Interviewer: The target is the twitching motility protein PilT: MNYLLDTHTFLWAAFSPNKLSAKAREAIRLAENQVSVSSVSFWEISLKYTLGKIELSNCTPADMPDIATQMGIEIVQLGAQETASFYQLPKVAHKDPFDRMIIWQAIQQQRILVSKDANFPEYRQFGLKVLW

The starting nanobody, numbered sequentially rather than by an antibody scheme, is: QVQLVESGGGMVQPGGSLRLSCAASGFTFSRYFMSWVRRAPGKGPEWVSYISFSGDVTDYADSVKGRFTISRDNAKNTLYLQMNSLKPEDTALYYCARGKPRAFKSENYIWGQGTQVTVSS

Modelled complex:
Amino acid sequence: MNYLLDTHTFLWAAFSPNKLSAKAREAIRLAENQVSVSSVSFWEISLKYTLGKIELSNCTPADMPDIATQMGIEIVQLGAQETASFYQLPKVAHKDPFDRMIIWQAIQQQRILVSKDANFPEYRQFGLKVLW
Amino acid sequence: QVQLVESGGGMVQPGGSLRLSCAASGFTFSRYFMSWVRRAPGKGPEWVSYISFSGDVTDYADSVKGRFTISRDNAKNTLYLQMNSLKPEDTALYYCARGKPRAFKSENYIWGQGTQVTVSS
Repeated sequence: MNYLLDTHTFLWAAFSPNKLSAKAREAIRLAENQVSVSSVSFWEISLKYTLGKIELSNCTPADMPDIATQMGIEIVQLGAQETASFYQLPKVAHKDPFDRMIIWQAIQQQRILVSKDANFPEYRQFGLKVLW
Repeated sequence: QVQLVESGGGMVQPGGSLRLSCAASGFTFSRYFMSWVRRAPGKGPEWVSYISFSGDVTDYADSVKGRFTISRDNAKNTLYLQMNSLKPEDTALYYCARGKPRAFKSENYIWGQGTQVTVSS
């Protein structure tokens, strides 16, 4: 299975694994699964850190790519064609641009998004697969 | 070069305790998550536990939760595993590994030679 973690799931996998559901923990743990995190998540973490909306203990946002590597989590780069085609993702009530870009990457790359967010299942109608 | 050297294994009766150590060198220990992995006779490797670089985040396989405690001393570049209430099924070669291995593919992780733990009457 090919999984993409949303930003909170990535942070929980690294720093608060008790907040993961049993399904999310198993999806991340199993050796046969490919697990990834988007560079968009690093941007979100960095921005929210400077705004005081995320606190990181004993590290900074600059450490997040190395942490992903240490956990065997692939980093998905943000490509020009993906970024430019984002307009094709229909609008819903949920508007967070970081979430919507990560969702678009999951759809375009056929990855299963691992997320607790109650707003994400609404995107299933556009091809999103979600696990929690 | 990067080296991980495990010690503290041995033979113990069921219900007994052992403390494993892993001496690390050749890298900045305090910047890495560290893990314990074990390989039982005739089985593939099994993840046991990991610990974050500061030591404030830990996790355990369900089979060892409540019995094993991972810890680290960054001043001494040493990783520890306290194993209590040992069972025969804990018999394995125990490896210290750098990082938090999701997969047991050694090509992507550095690990030591291992220390044998044998639990039998």

Designer: All structures and changes in binding here are computed predictions, with no measurement to confirm them.

Interviewer: The first design is F33V/R102M. In the binder's CDR1, F33 rests on target I67 and makes a backbone hydrogen bond to Q70. In CDR3, R102 hydrogen-bonds to the backbone of target I28, N33 and G72. What happens?

Designer: Predicted affinity falls sharply, and the starting sequence remains the baseline. No reliable binding pose emerges, so I cannot describe new contacts or divide the loss between the replacements.

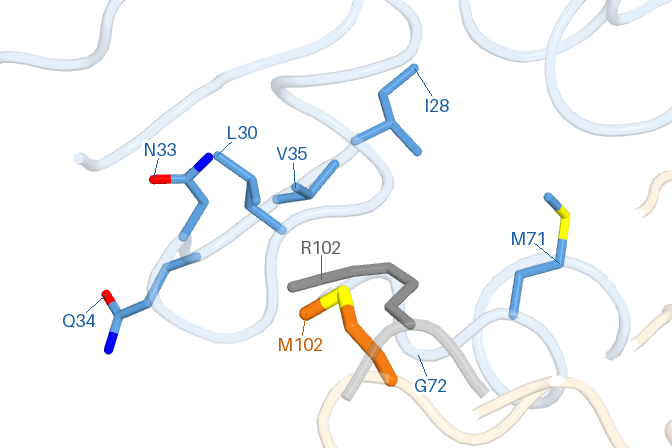
R102M, with the old side chain in gray, the new one in orange, and target residues including I28, N33 and G72 in blue. These views use one predicted model apiece and draw its polar contacts as dashes; some don't hold up in repeat predictions, and the text doesn't count them.

Interviewer: What about R31N/S54T? Binder R31 forms a salt bridge with target D63 and a backbone hydrogen bond to Q70, while binder S54 hydrogen-bonds to target N58.

Designer: The pair is predicted to be deleterious and is dropped. Its placement on PilT is uncertain. Asparagine cannot keep a salt bridge, which may matter, though threonine's extra methyl could also contribute.

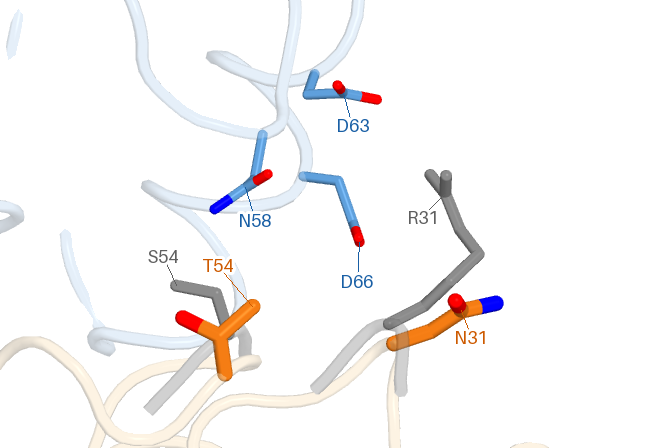
R31N/S54T beside target N58, D63 and D66.

Interviewer: Next is F33Y/V57A. Binder F33 lies against target I67, and V57 in CDR2 against target F15 and P17.

Designer: This is predicted to stabilize the complex and becomes the baseline. Y33 keeps the contacts with target I67 and Q70, adds packing against A14 and M71, and hydrogen-bonds to the A14 backbone. A57 retains target F15 but loses P17, and binder F53 gains contact with target N58. Tyrosine's hydroxyl plausibly anchors the ring at the edge of a nonpolar patch, but the gain belongs to the pair.

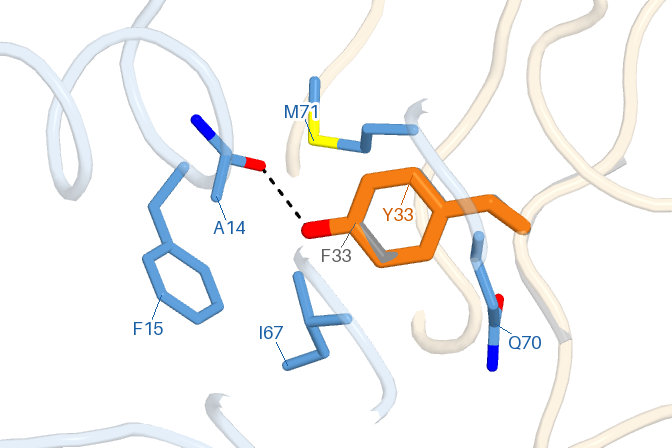
F33Y among target A14, F15, I67, Q70 and M71.

Interviewer: How does D56N/R102M fare? Binder D56 grazes target N58, and R102 now hydrogen-bonds to the backbone of target I28, L30 and N33.

Designer: It is expected to reduce affinity, so the baseline stays. N56 remains marginal, while M102 lies against target I28, V35, M71 and G72 without those hydrogen bonds. Binder D62 gains a salt bridge to target R29, and binder S54 loses target N58. The new contacts apparently fail to make up for the old, though neither replacement is isolated.

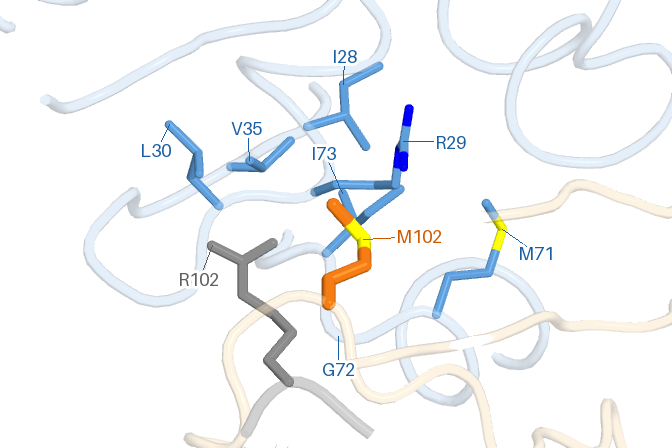
R102M near target I28, V35, M71 and G72.

Interviewer: And F53I/K105F? In CDR2, F53 covers target N58, C59 and I67. In CDR3, K105 has no consistent partner.

Designer: By the model, this design is much less likely to bind, and it is set aside. It has no dependable pose. Isoleucine may fit that surface less well than a flat ring, but K105F could equally be responsible.

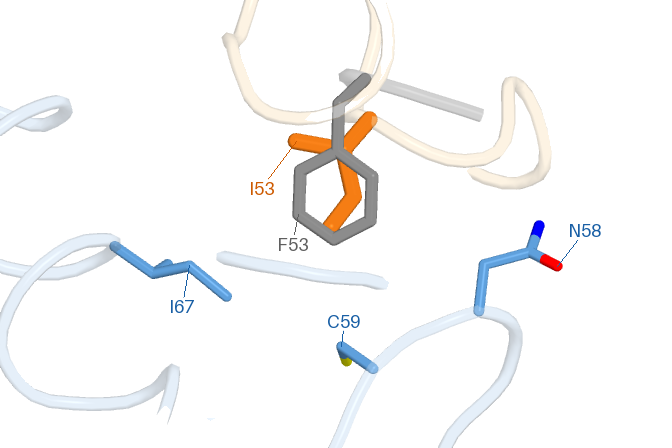
F53I beside target N58, C59 and I67.

Interviewer: K105F/Y109F changes two CDR3 residues, neither in steady contact with PilT. What follows?

Designer: Predicted affinity falls steeply, and neither is kept. The binder cannot be placed with confidence, and the old contacts do not explain the loss. An altered loop shape is one possibility.

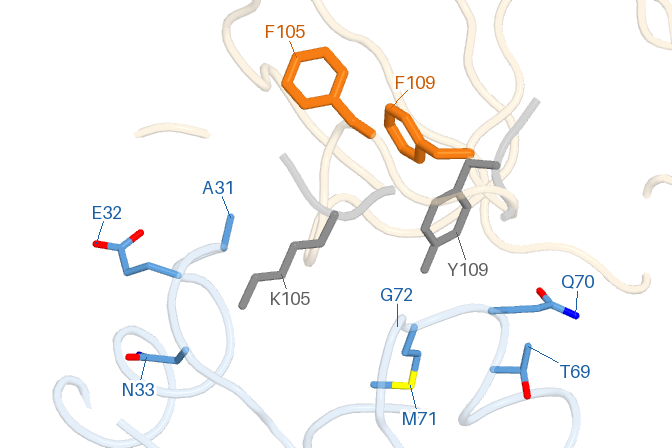
K105F/Y109F with target residues including A31, N33, T69 and Q70.

Interviewer: Then Y32H/D59F. Binder Y32 leans on target Q70, while D59 in CDR2 touches target P17 and forms a salt bridge with R25.

Designer: The pair is predicted to destabilize the complex greatly, leaving the baseline unchanged. There is no trustworthy pose to inspect. Phenylalanine cannot pair with the charge on target R25, a plausible cost, although the histidine may add its own.

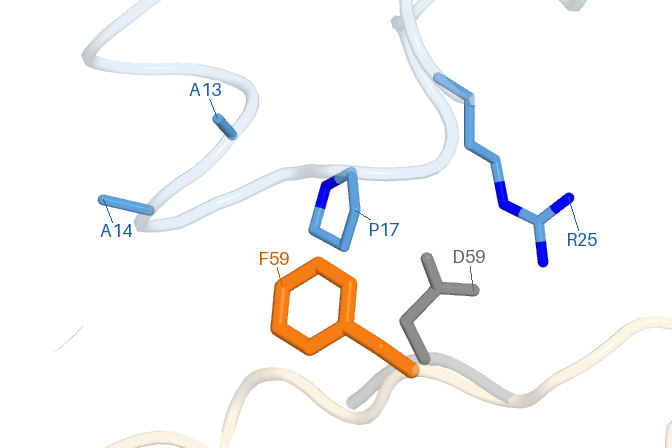
D59F, overlaid on the earlier design's pose, near target P17 and R25.

Interviewer: What of Y32H/Y33L? Binder Y32 contacts target Q70, and Y33 spans target A14, I67 and M71.

Designer: This is predicted to be deleterious and is not carried forward. H32 still meets target Q70. L33 keeps target M71 and the backbone bond to Q70, but loses A14 and I67. Binder Y50 picks up a hydrogen bond to target A14, while binder F53 and S54 both lose target N58. I suspect leucine lacks the reach and hydroxyl this site favors.

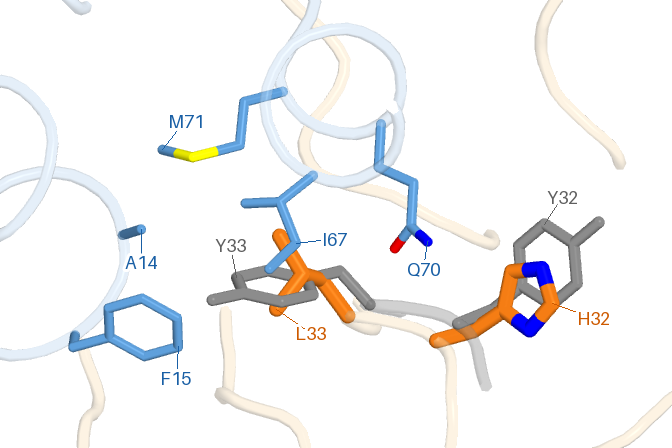
Y32H/Y33L among target A14, I67, Q70 and M71.

Interviewer: Y33D/T58N replaces that same tyrosine, along with T58 in CDR2, which only brushes target P17.

Designer: It is expected to reduce affinity severely, so the baseline holds. No convincing pose is found. A short, charged aspartate probably suits the nonpolar surface of target I67 and M71 poorly, though T58N may contribute.

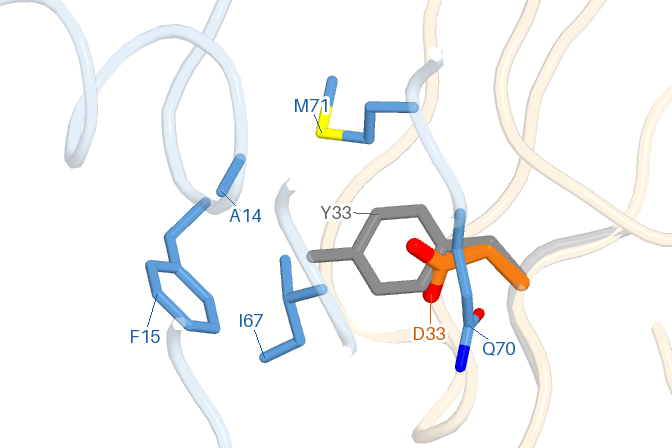
Y33D, overlaid on the earlier design's pose, with target A14, I67 and M71.

Interviewer: How about D56Y/K105F? Binder D56 sits at the fringe of target N58, and K105 makes no lasting contact.

Designer: Predicted affinity drops a long way, and the design is discarded, its pose unresolved. Every design containing K105F so far fares this way, suggesting that the loop tolerates phenylalanine there poorly, but each carries a second replacement.

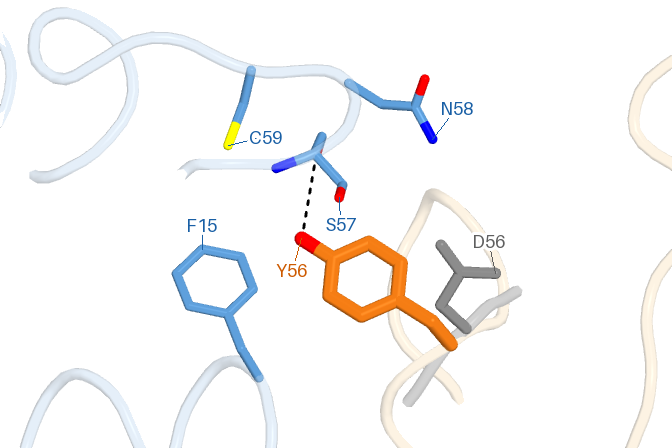
D56Y near target F15, S57, N58 and C59.

Interviewer: Next, R31K/A103V. In this baseline, binder R31 makes a backbone hydrogen bond to target Q70, and A103 in CDR3 just reaches target A31.

Designer: The model makes this one less likely to bind, and it is not adopted. K31 keeps the backbone bond and V103 the glancing touch, so the contacts offer no explanation.

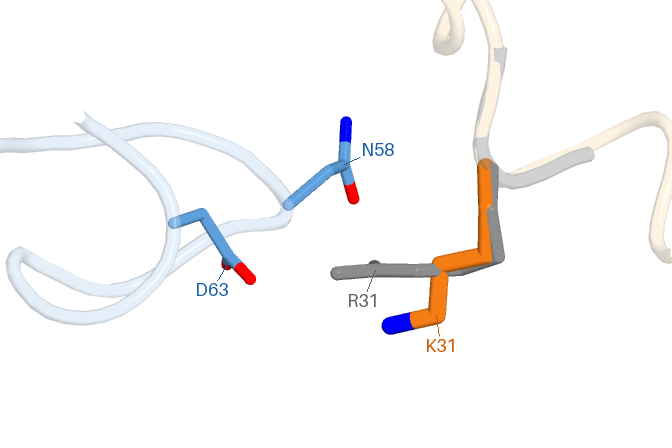
R31K with target N58 and D63.

Interviewer: And R102F/Y109S? Binder R102 bonds to the backbone of target I28, L30 and N33 and rests against V35 and G72. Binder Y109 has no regular partner.

Designer: The pair is predicted to be roughly neutral, and the baseline is retained. Neither F102 nor S109 holds a steady contact. Arginine's network therefore seems dispensable in this setting, unless Y109S offsets its loss.

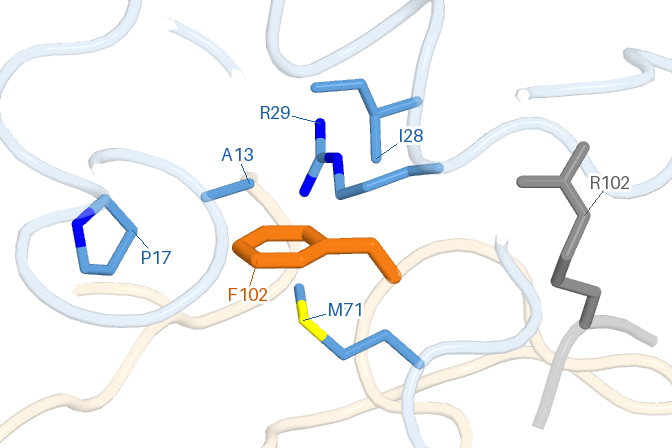
R102F, with the old binder overlaid on the new pose, and target A13, P17, I28, R29 and M71.

Interviewer: K100G/K105G removes two CDR3 side chains. Binder K100 touches target M71 and shares a backbone-to-backbone hydrogen bond with Q70, while binder K105 has no stable contact.

Designer: Predicted affinity rises, and this becomes the baseline. G100 keeps the bond to target Q70, which needs no side chain, and G105 still has no partner. Binder Y60 gains a backbone hydrogen bond to target R29, and binder R102 now presses against target I28. Glycine may let the loop settle closer, or shedding positive charge may help; the two replacements cannot be separated.

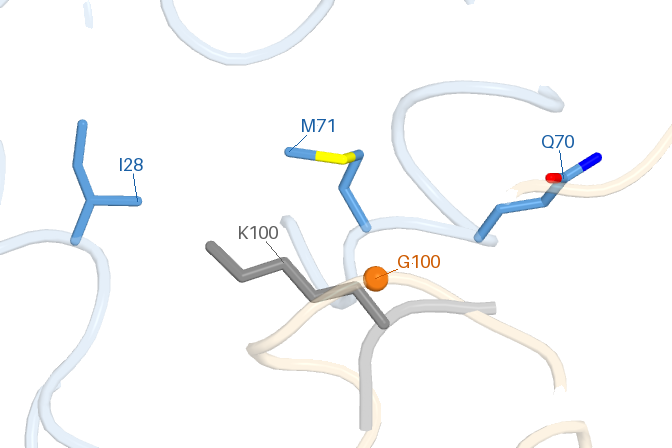
K100G beside target I28, Q70 and M71.

Interviewer: Y33F/A57V restores two starting residues. Binder Y33 contacts target A14, I67, Q70 and M71, and binder A57 touches target F15. What is the result?

Designer: It is predicted to be strongly deleterious, so Y33 and A57 stay. F33 keeps target Q70 and M71 but loses A14 and I67. V57 regains target P17, while binder R102 loses its hydrogen bond to target I28. This supports a role for the hydroxyl, although the two positions again change together.

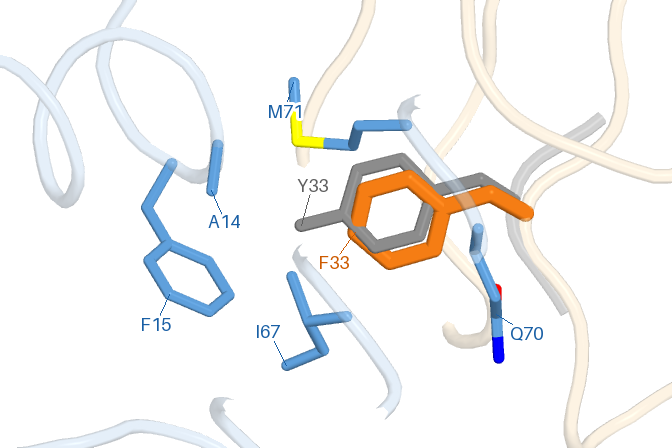
Y33F among target A14, I67, Q70 and M71.

Interviewer: What about D59I/R102Y? Binder D59 pairs with target R25 and touches P17. Binder R102 now bonds to the backbone of target I28, L30, N33, M71 and G72.

Designer: A large fall in predicted affinity rules it out. I59 keeps target P17 without the salt bridge, and Y102 trades hydrogen bonds for packing against target I28, R29, M71, G72 and I73. Binder A57 gains target P17, but binder Y60 loses target R29. Since an aromatic at 102 is tolerated in R102F/Y109S, I suspect the missing salt bridge matters.

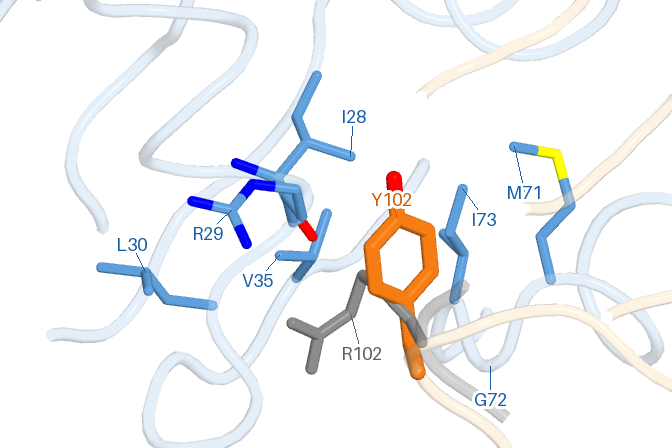
R102Y near target I28, R29, M71, G72 and I73.

Interviewer: And F53N/N108A? Binder F53 lies across target N58, C59 and I67, while N108 in CDR3 skims target T69.

Designer: This is predicted to destabilize the complex and is not kept. Neither new residue maintains a contact, and binder Y60 loses its bond to target R29. A small polar amide probably cannot cover the surface that the ring does.

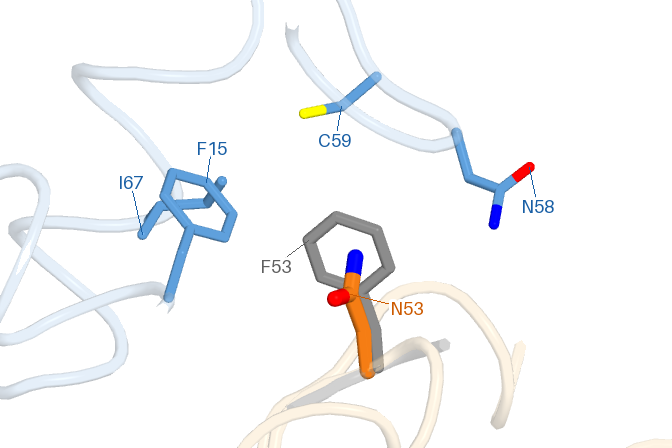
F53N with target F15, N58, C59 and I67.

Interviewer: Which design comes out best overall?

Designer: F33Y/V57A/K100G/K105G is far more likely to bind than the start, by the model, with moderate confidence in its predicted interface. Its sequence is: QVQLVESGGGMVQPGGSLRLSCAASGFTFSRYYMSWVRRAPGKGPEWVSYISFSGDATDYADSVKGRFTISRDNAKNTLYLQMNSLKPEDTALYYCARGGPRAFGSENYIWGQGTQVTVSS

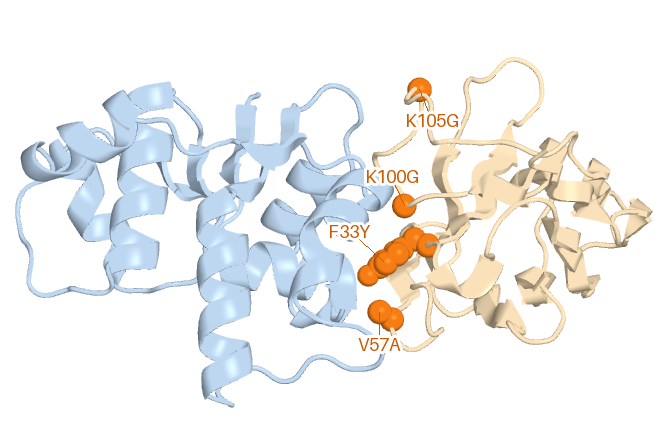
The whole final complex, with the target in pale blue, the binder in pale orange, and F33Y/V57A/K100G/K105G marked by orange spheres.

Interviewer: So what does PilT want from a binder?

Designer: The predictions favor aromatic side chains around target I67 and M71: tyrosine at binder 33, where it can also hydrogen-bond to the target A14 backbone, and phenylalanine at binder 53. They favor alanine at binder 57 alongside that tyrosine, aspartate at 59 facing target R25, and glycines together at binder 100 and 105. Backbone hydrogen bonds from binder 31, 33 and 100 hold target Q70. Arginine at binder 102 reaches the target backbone around I28, N33 and G72, though one design without it is predicted to be neutral.

They disfavor designs that swap the rings at binder 33 or 53 for smaller side chains, make 59 hydrophobic, or put phenylalanine at 105. Because the replacements all come in pairs, each single-position preference remains an inference.